# Refining a minibinder against a Pseudomonas PepSY domain-containing protein

Target sequence: MIEVKEAVQVAKAAANDFLGAEMTLEDLMLEEVELNPNNKTWVITLGFNVPNPNKYERLGTVLAGQIQTRKYKTFIIDSETGEFRSMKIREV

Starting minibinder, 94 residues: SAALRAALEEALRVIRQILDLLAEDPQTGLTFRFEQEFPDGLEVVLRIRGGEVALYVRRDGGEARVEESRFRRPLSEEDREALYERLREAIESL

Computed backbone of the complex, before any changes:
């Protein structure tokens, strides 16, 4: 069984692969870890900030930076091989 | 029983990895929530929020048991051993 540190690294790589082409993932942090021994999976939840495209902050005559929104995604990793299996498309 | 002892060892192994991961990142902005399901419906939850660590143990189909121990981060070696012993006691009491 791979260790949790490797599972987290696999999840972070998957986040960049699936999401990083369309957005910059800021403050990518581990939020939750679950080991499911019956399914032989690590279930890793990462949180990250993304720019909110419909919101900007304005200061005087200078356009301030874009407002950030915190998003969460869950990654399913094979606990024996370390293979990325899936990312949950919808968070509840 | 042999099943409960095996579950204890697996839980301890995973919890050691989580605590080691926290020690490698000294920044206090990281929060880990760990939930693990073992055979026979045993569930061990380690929640790390801010400067506190809490441990919960429960079992499906039977009485839920909650054992909460509060430790401040950074955890000393003594605090880590106390956490492991509390997990051991909780699982052996099932």
């Amino acid at each position: 069984m791979i260790e949790v540190k490797e599972a987290v690294q696999v999840a972070k790589a998957a986040a960049n692969d699936f999401l990083g082409a369309e957005m910059t993932l800021e403050d990518l942090m581990l939020e939750e870890v679950e080991l499911n021994p019956n399914n032989k999976t690590w279930v890793i939840t990462l949180g990250f900030n993304v720019p909110n495209p419909n919101k900007y902050e304005r200061l005087g005559t200078v356009l301030a930076g874009q407002i950030q929104t915190r998003k969460y995604k869950t990654f399913i990793i094979d606990s024996e091989t370390g293979e990325f299996r899936s990312m949950k498309i919808r968070e509840v | 029983s042999a099943a409960l002892r095996a579950a204890l060892e697996e839980a301890l192994r995973v919890i050691r990895q989580i605590l080691d991961l926290l020690a490698e990142d000294p920044q206090t902005g990281l929060t880990f929530r760990f939930e693990q399901e073992f055979p026979d419906g045993l569930e061990v939850v380690l929640r790390i929020r801010g400067g506190e660590v809490a441990l919960y143990v429960r079992r499906d189909g039977g009485e839920a048991r909650v054992e909460e121990s509060r430790f401040r981060r950074p955890l000393s070696e003594e605090d880590r051993e106390a956490l492991y012993e509390r997990l051991r006691e909780a699982i052996e009491s099932l």

The site on this PepSY domain-containing protein combines a helix bearing V4 and K5, a strand running from L30 to N36, and nearby W42. The strand mixes hydrophobic V33 and L35 with acidic E31, E32 and E34. The binder's first helix meets target V4, K5 and W42, while its first strand lies alongside the target strand.

All structures and binding effects described here are computed predictions, not measurements. Each candidate is built on and compared with the current lead, the best design so far.

## The first helix and first strand

The first candidate is I18→T, at a binder helix residue that rests against target V4. Predicted affinity falls sharply, and the binder can no longer be placed reliably. Threonine is smaller and more polar than isoleucine, so it probably covers the valine poorly.

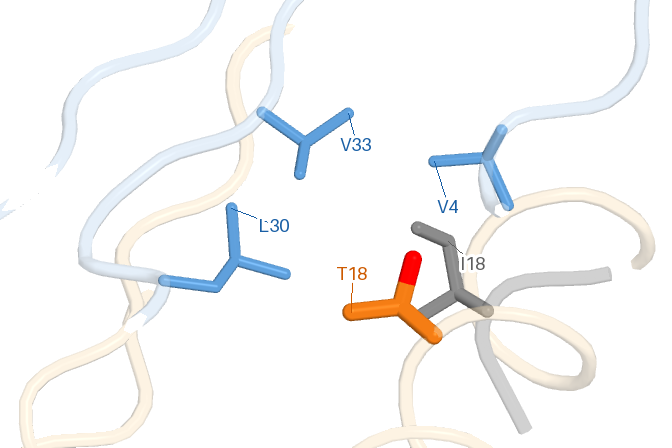
I18→T near target V4, L30 and V33, with the old side chain in gray, the new one in orange and target residues in blue. Here and below, any dashes link polar atoms that lie close in one sampled model; the description keeps to bonds found in a majority of the models.

F32→W enlarges a ring on the binder's first strand that contacts target V33. The edit is predicted to weaken binding. No dependable arrangement emerges, but the space between the proteins may suit phenylalanine's shape better than the bulkier indole.

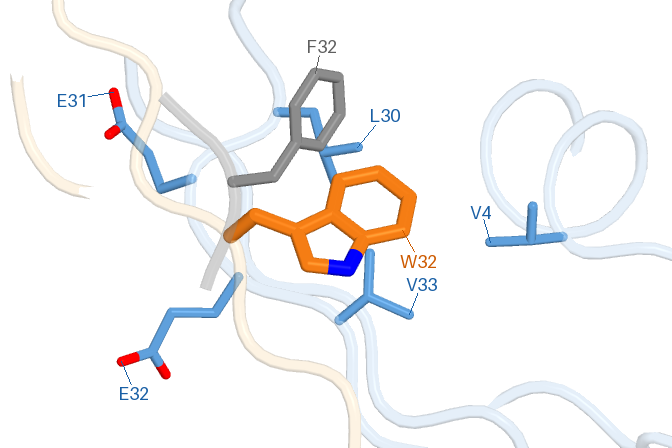
F32→W overlaid on the earlier pose, with target V4 and L30 through V33.

Q17→R + L30→A changes both helix and strand. Binder Q17 touches target E3 and V4 and hydrogen-bonds to the V4 backbone, while binder L30 has no steady contact. This candidate is predicted to bind far worse, and its placement is uncertain. Losing the glutamine's hydrogen bond is a plausible cause, though either edit could be responsible.

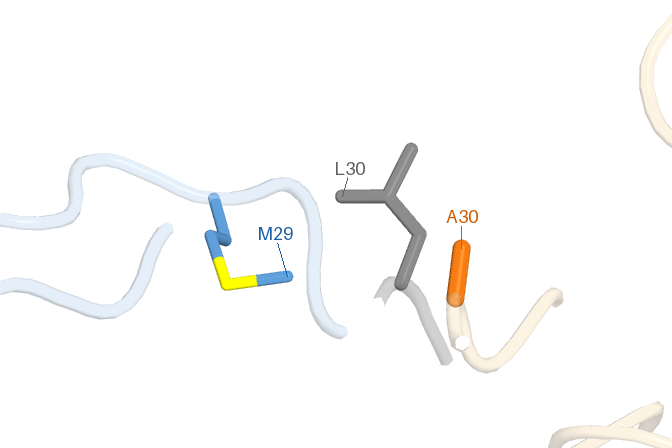
L30→A overlaid on the earlier pose, beside target M29.

## The second helix and the paired strands

I91→V trims a residue in the binder's second helix that has no steady contact with the target. Predicted affinity rises, and this becomes the current lead. V91 also stays off the interface, but binder T31 gains a contact with target E32. A small shift in the binder's own packing might explain this, although the contacts give no direct reason.

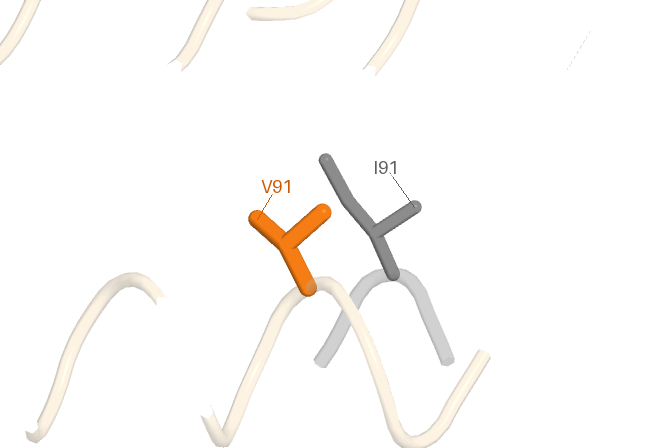
I91→V, with the old binder overlaid on the new pose and no target residue near enough to draw.

F34→H + E35→L alters neighbours on the first strand. Binder F34 lies against target L35 and P37, and binder E35 sits near the like-charged target E34. The pair is predicted to weaken binding greatly, leaving no clear docking geometry. Any relief from charge repulsion may be outweighed by putting polar histidine on a hydrophobic patch, but the effects are not separated.

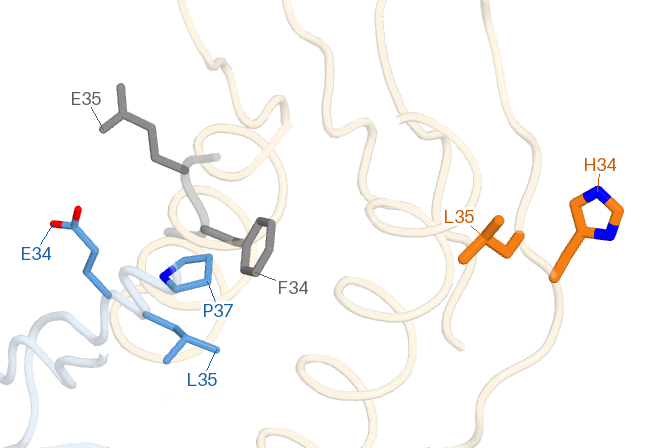
F34→H + E35→L overlaid on the earlier pose, with target E34, L35 and P37.

E89→A removes a charge from the binder's second helix, at a position with no regular target partner. Predicted affinity falls. A89 has no partner either, yet binder I18 loses touch with target V33, and binder R33 loses its salt bridge to target E32. The effect appears indirect, and its cause is unclear.

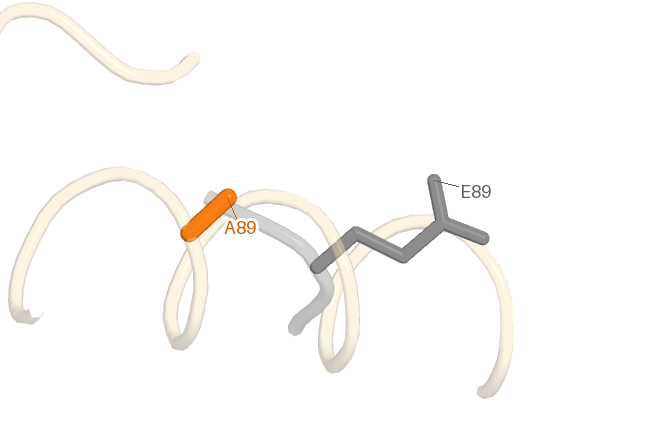
E89→A, with the old binder overlaid on the new pose and no target residue within drawing range.

## The acidic stretch and the loop before the first strand

L30→Y replaces a binder strand leucine that, in the current lead, touches target L30 and E32. The candidate is predicted to bind worse. The tyrosine meets target M29 instead, and side-chain contacts from binder T31 to target E32 and from binder R33 to target E34 disappear. The larger ring probably disturbs how the strands sit together.

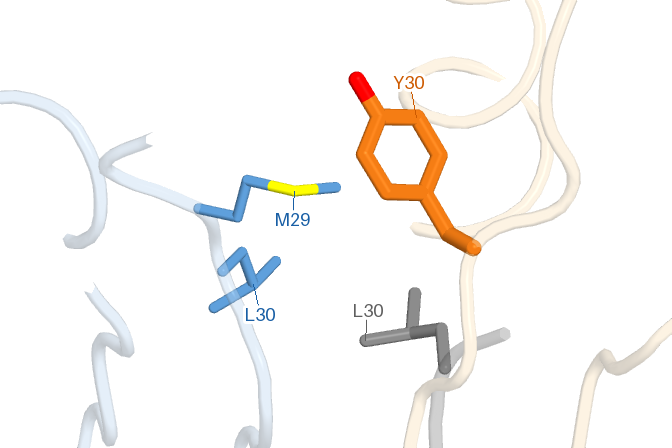
L30→Y near target M29 and L30, with the old binder overlaid on the new pose.

E10→Q + Q27→E + R33→M spans helix, loop and strand. Binder E10 touches target L35, and binder Q27 touches target M29. Binder R33 forms a salt bridge with target E32, leans on target E34 and shares backbone hydrogen bonds with target V33 and L35.

Predicted affinity falls steeply. Binder Q10 now meets target M1, E27 has no steady partner, and M33 keeps the arginine's contacts except the salt bridge. Removing a positive charge and adding a negative one near an acidic strand may be unfavorable, but no single edit can be blamed.

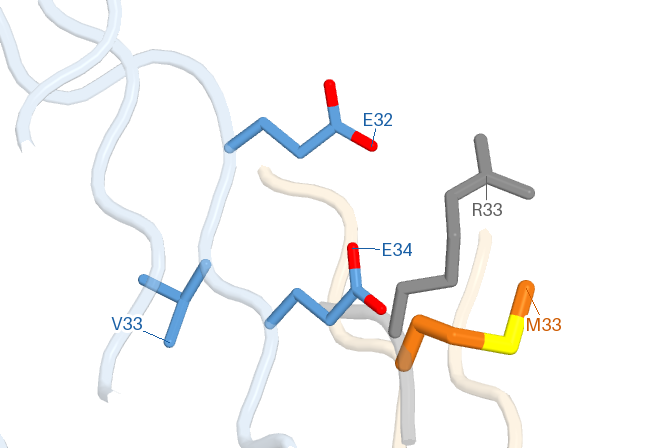
R33→M beside target E32, V33 and E34.

T31→D changes a binder residue whose backbone pairs with target E31 and V33 and whose side chain touches target E32. It is predicted to weaken binding severely, and the complex becomes poorly defined. Aspartate favors strands less than threonine does, and the target's glutamates would likely repel it.

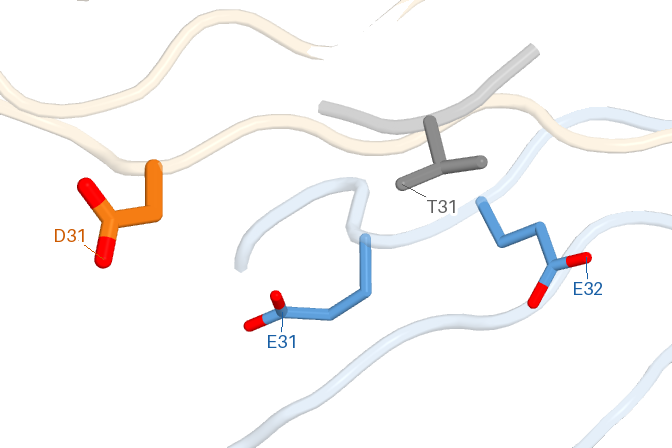
T31→D overlaid on the earlier pose, with target E31 and E32.

In Q17→H + Q27→N + T28→V, the binder glutamine that engages target E3 and V4 changes along with two loop residues. Binder Q27 contacts target M29, which T28 only grazes. This candidate is predicted to bind much worse, with no trustworthy placement. Histidine may fail to reproduce the glutamine's hydrogen bond, though the loop edits could also contribute.

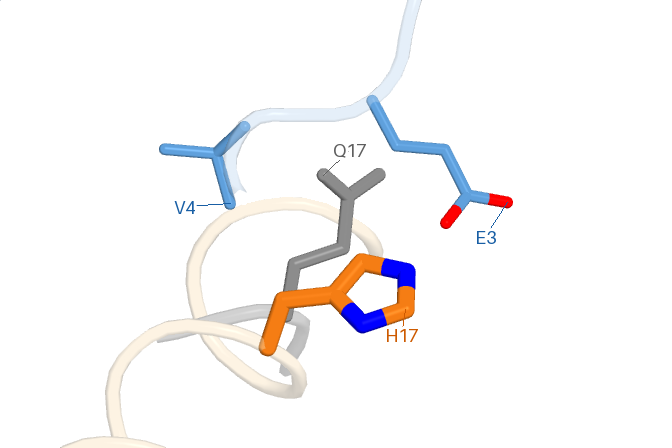
Q17→H beside target E3 and V4.

## Along the strand pairing

Q27→M + F34→Y + E37→K edits the binder's first strand and both flanking loops. Q27 touches target M29, F34 covers target L35 and P37, and E37 brushes target N38. Predicted affinity falls.

Binder M27 has no steady contact, Y34 shifts to target V33, and K37 just reaches target P37. Binder I18, L30 and R33 also lose contact with target V33, E32 and E34, respectively. The added hydroxyl may push the ring off its hydrophobic patch, but that edit is not tested alone.

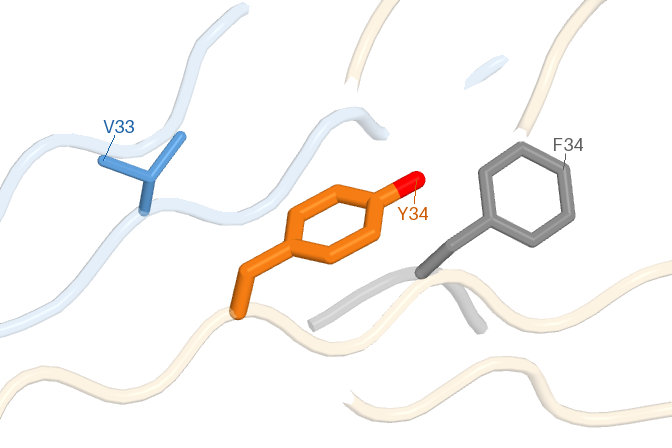
F34→Y near target V33, with the old binder overlaid on the new pose.

Q27→N + E35→I shortens the binder loop residue touching target M29 and replaces the glutamate near target E34. The pair is predicted to strengthen binding, and both edits enter the current lead. Binder I35 makes a backbone hydrogen bond with target L35, while N27 has no steady contact. Target E32 loses both its contact with binder T31 and its salt bridge with binder R33, so that bridge appears dispensable here. Strand-favoring isoleucine plausibly extends the pairing while removing repulsion, although the credit belongs to the edits together.

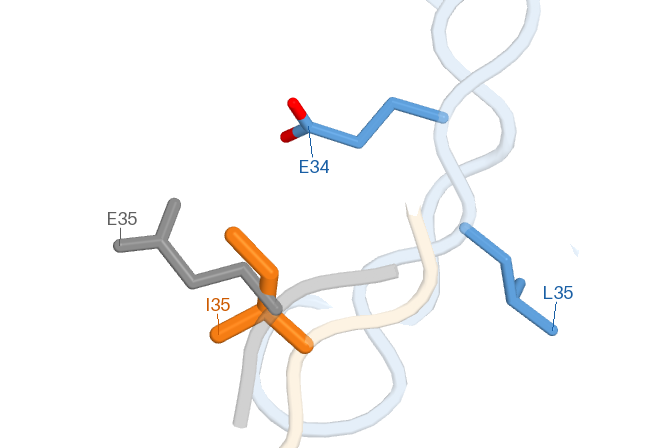
E35→I beside target E34 and L35.

T31→H + R33→L replaces binder residues whose backbones pair with target E31, V33 and L35; R33 also rests on target E34. Predicted affinity falls a long way, and no convincing complex forms. Backbone bonds depend indirectly on side chains, so losing threonine's strand preference, or arginine's charge beside an acidic surface, could undermine them.

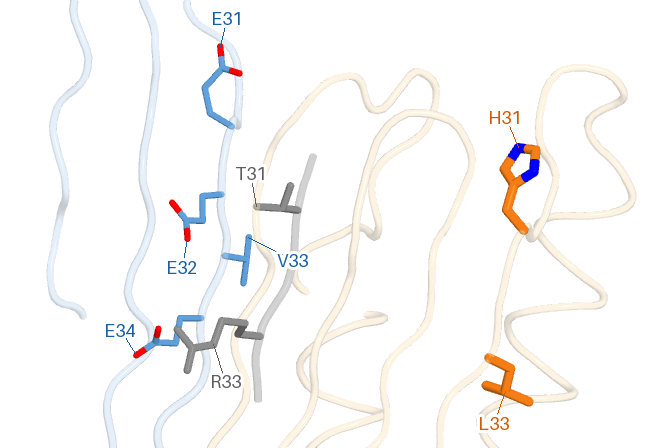
T31→H + R33→L overlaid on the earlier pose, with target E31 through E34.

## The hydrophobic patch around target V4 and V33

L21→R puts a charge on the binder's first helix, where leucine contacts target V4 and K5. The candidate is predicted to bind far worse, and its position on the target is unresolved. Arginine is probably a poor cover for the valine and may also repel the lysine.

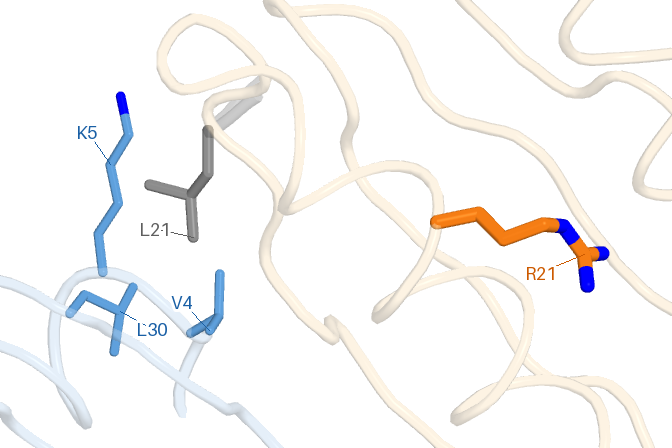
L21→R overlaid on the earlier pose, with target V4, K5 and L30.

F32→I + E37→W changes the binder ring over target V33 and a loop residue that makes a backbone hydrogen bond with target N38. Together they are predicted to weaken binding greatly, with no settled geometry. Since tryptophan also fares poorly at position 32, shape may matter there beyond hydrophobicity, but the bulky W37 could be at fault too.

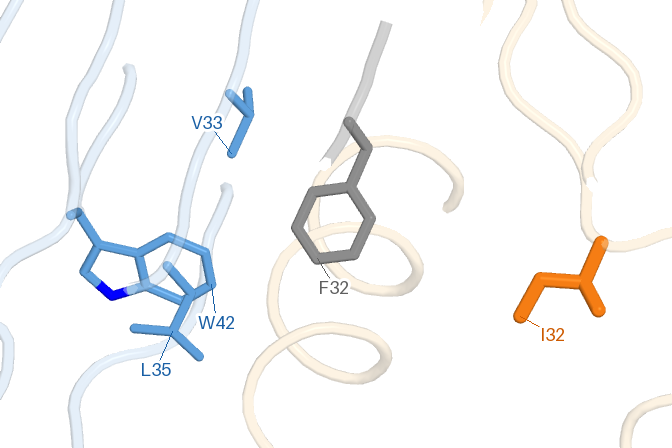
F32→I overlaid on the earlier pose, with target V33, L35 and W42.

## The ends of the first strand

G29→S + R65→K + E92→L alters a binder loop glycine that skims target E31, plus residues in the fourth strand and second helix with no steady target contact. Predicted affinity rises, and all three edits join the current lead. S29 lightly touches target L30 and E31, while K65 and L92 remain off the interface. Beyond the first strand's other end, binder F38 gains packing and a backbone hydrogen bond with target N38. The binder may be seated a little differently, but the contacts do not reveal which edit matters.

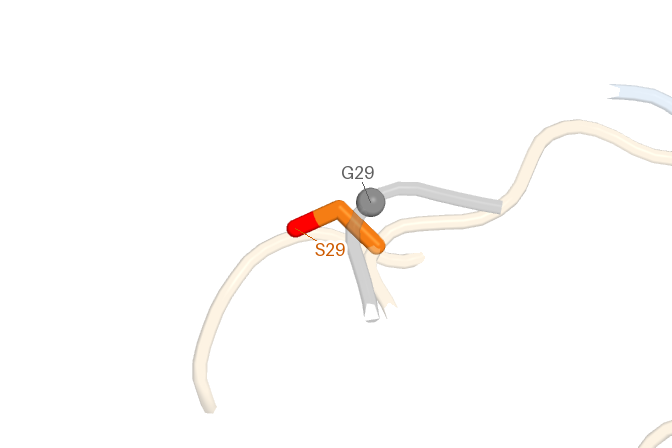
G29→S, with no target residue close enough to draw.

Q36→F replaces a binder strand glutamine lying against target P37. The edit is predicted to weaken binding. Phenylalanine still meets the proline, but binder F38 loses its packing and hydrogen bond with target N38. The rigid ring may keep its own contact at the expense of the adjoining loop.

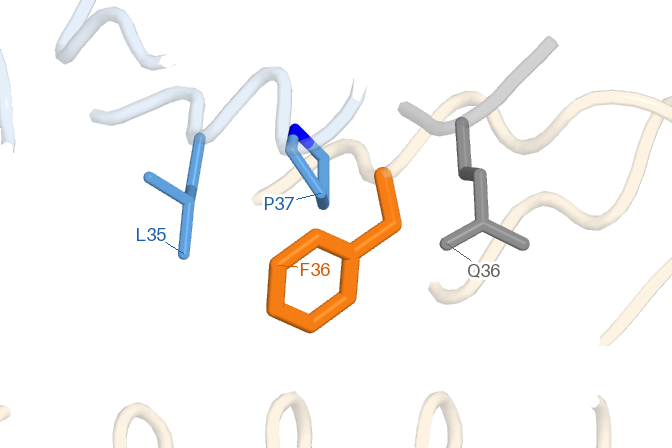
Q36→F near target L35 and P37, with the old binder overlaid on the new pose.

## The whole interface

The best design carries Q27→N + G29→S + E35→I + R65→K + I91→V + E92→L and is predicted to bind far better than the start, with a confidently modelled interface.

Final sequence: SAALRAALEEALRVIRQILDLLAEDPNTSLTFRFIQEFPDGLEVVLRIRGGEVALYVRRDGGEAKVEESRFRRPLSEEDREALYERLREAVLSL

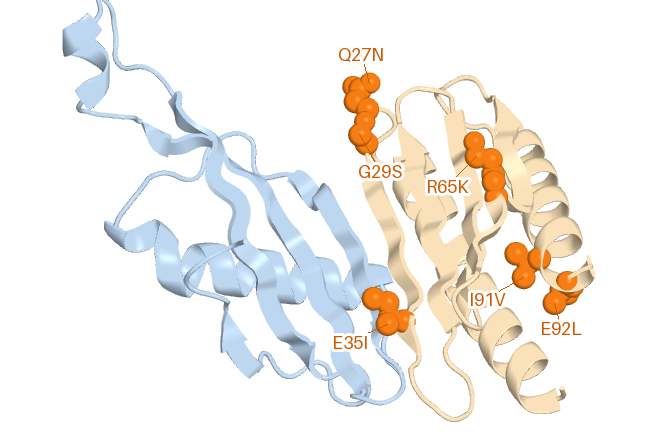
The final complex, with the target in pale blue, the binder in pale orange and side chains that differ from the start as orange spheres.

The predictions favor a binder that pairs with the target strand through the backbones of positions 31, 33 and 35. Threonine, arginine and isoleucine suit these positions, respectively, keeping negative charge away from the target's glutamates. Between them, phenylalanines at 32 and 34 cover target V33, L35 and P37. Glutamine is preferred to phenylalanine at 36, next to the loop where binder E37 and F38 engage target N38.

On the binder's helix, the favored design keeps aliphatic V14, I18 and L21 against target W42, V33 and V4. Binder Q17 supplies a hydrogen bond to the target V4 backbone, and E24 a salt bridge to target K5, although V14 and E24 are never varied.

The predictions argue against polar or charged replacements at binder 18 and 21, an acid at 31, and larger aromatic side chains at 30, 32 and 36. Positions off the interface also deserve attention, since edits at binder 89 and 91 move predicted affinity in opposite directions.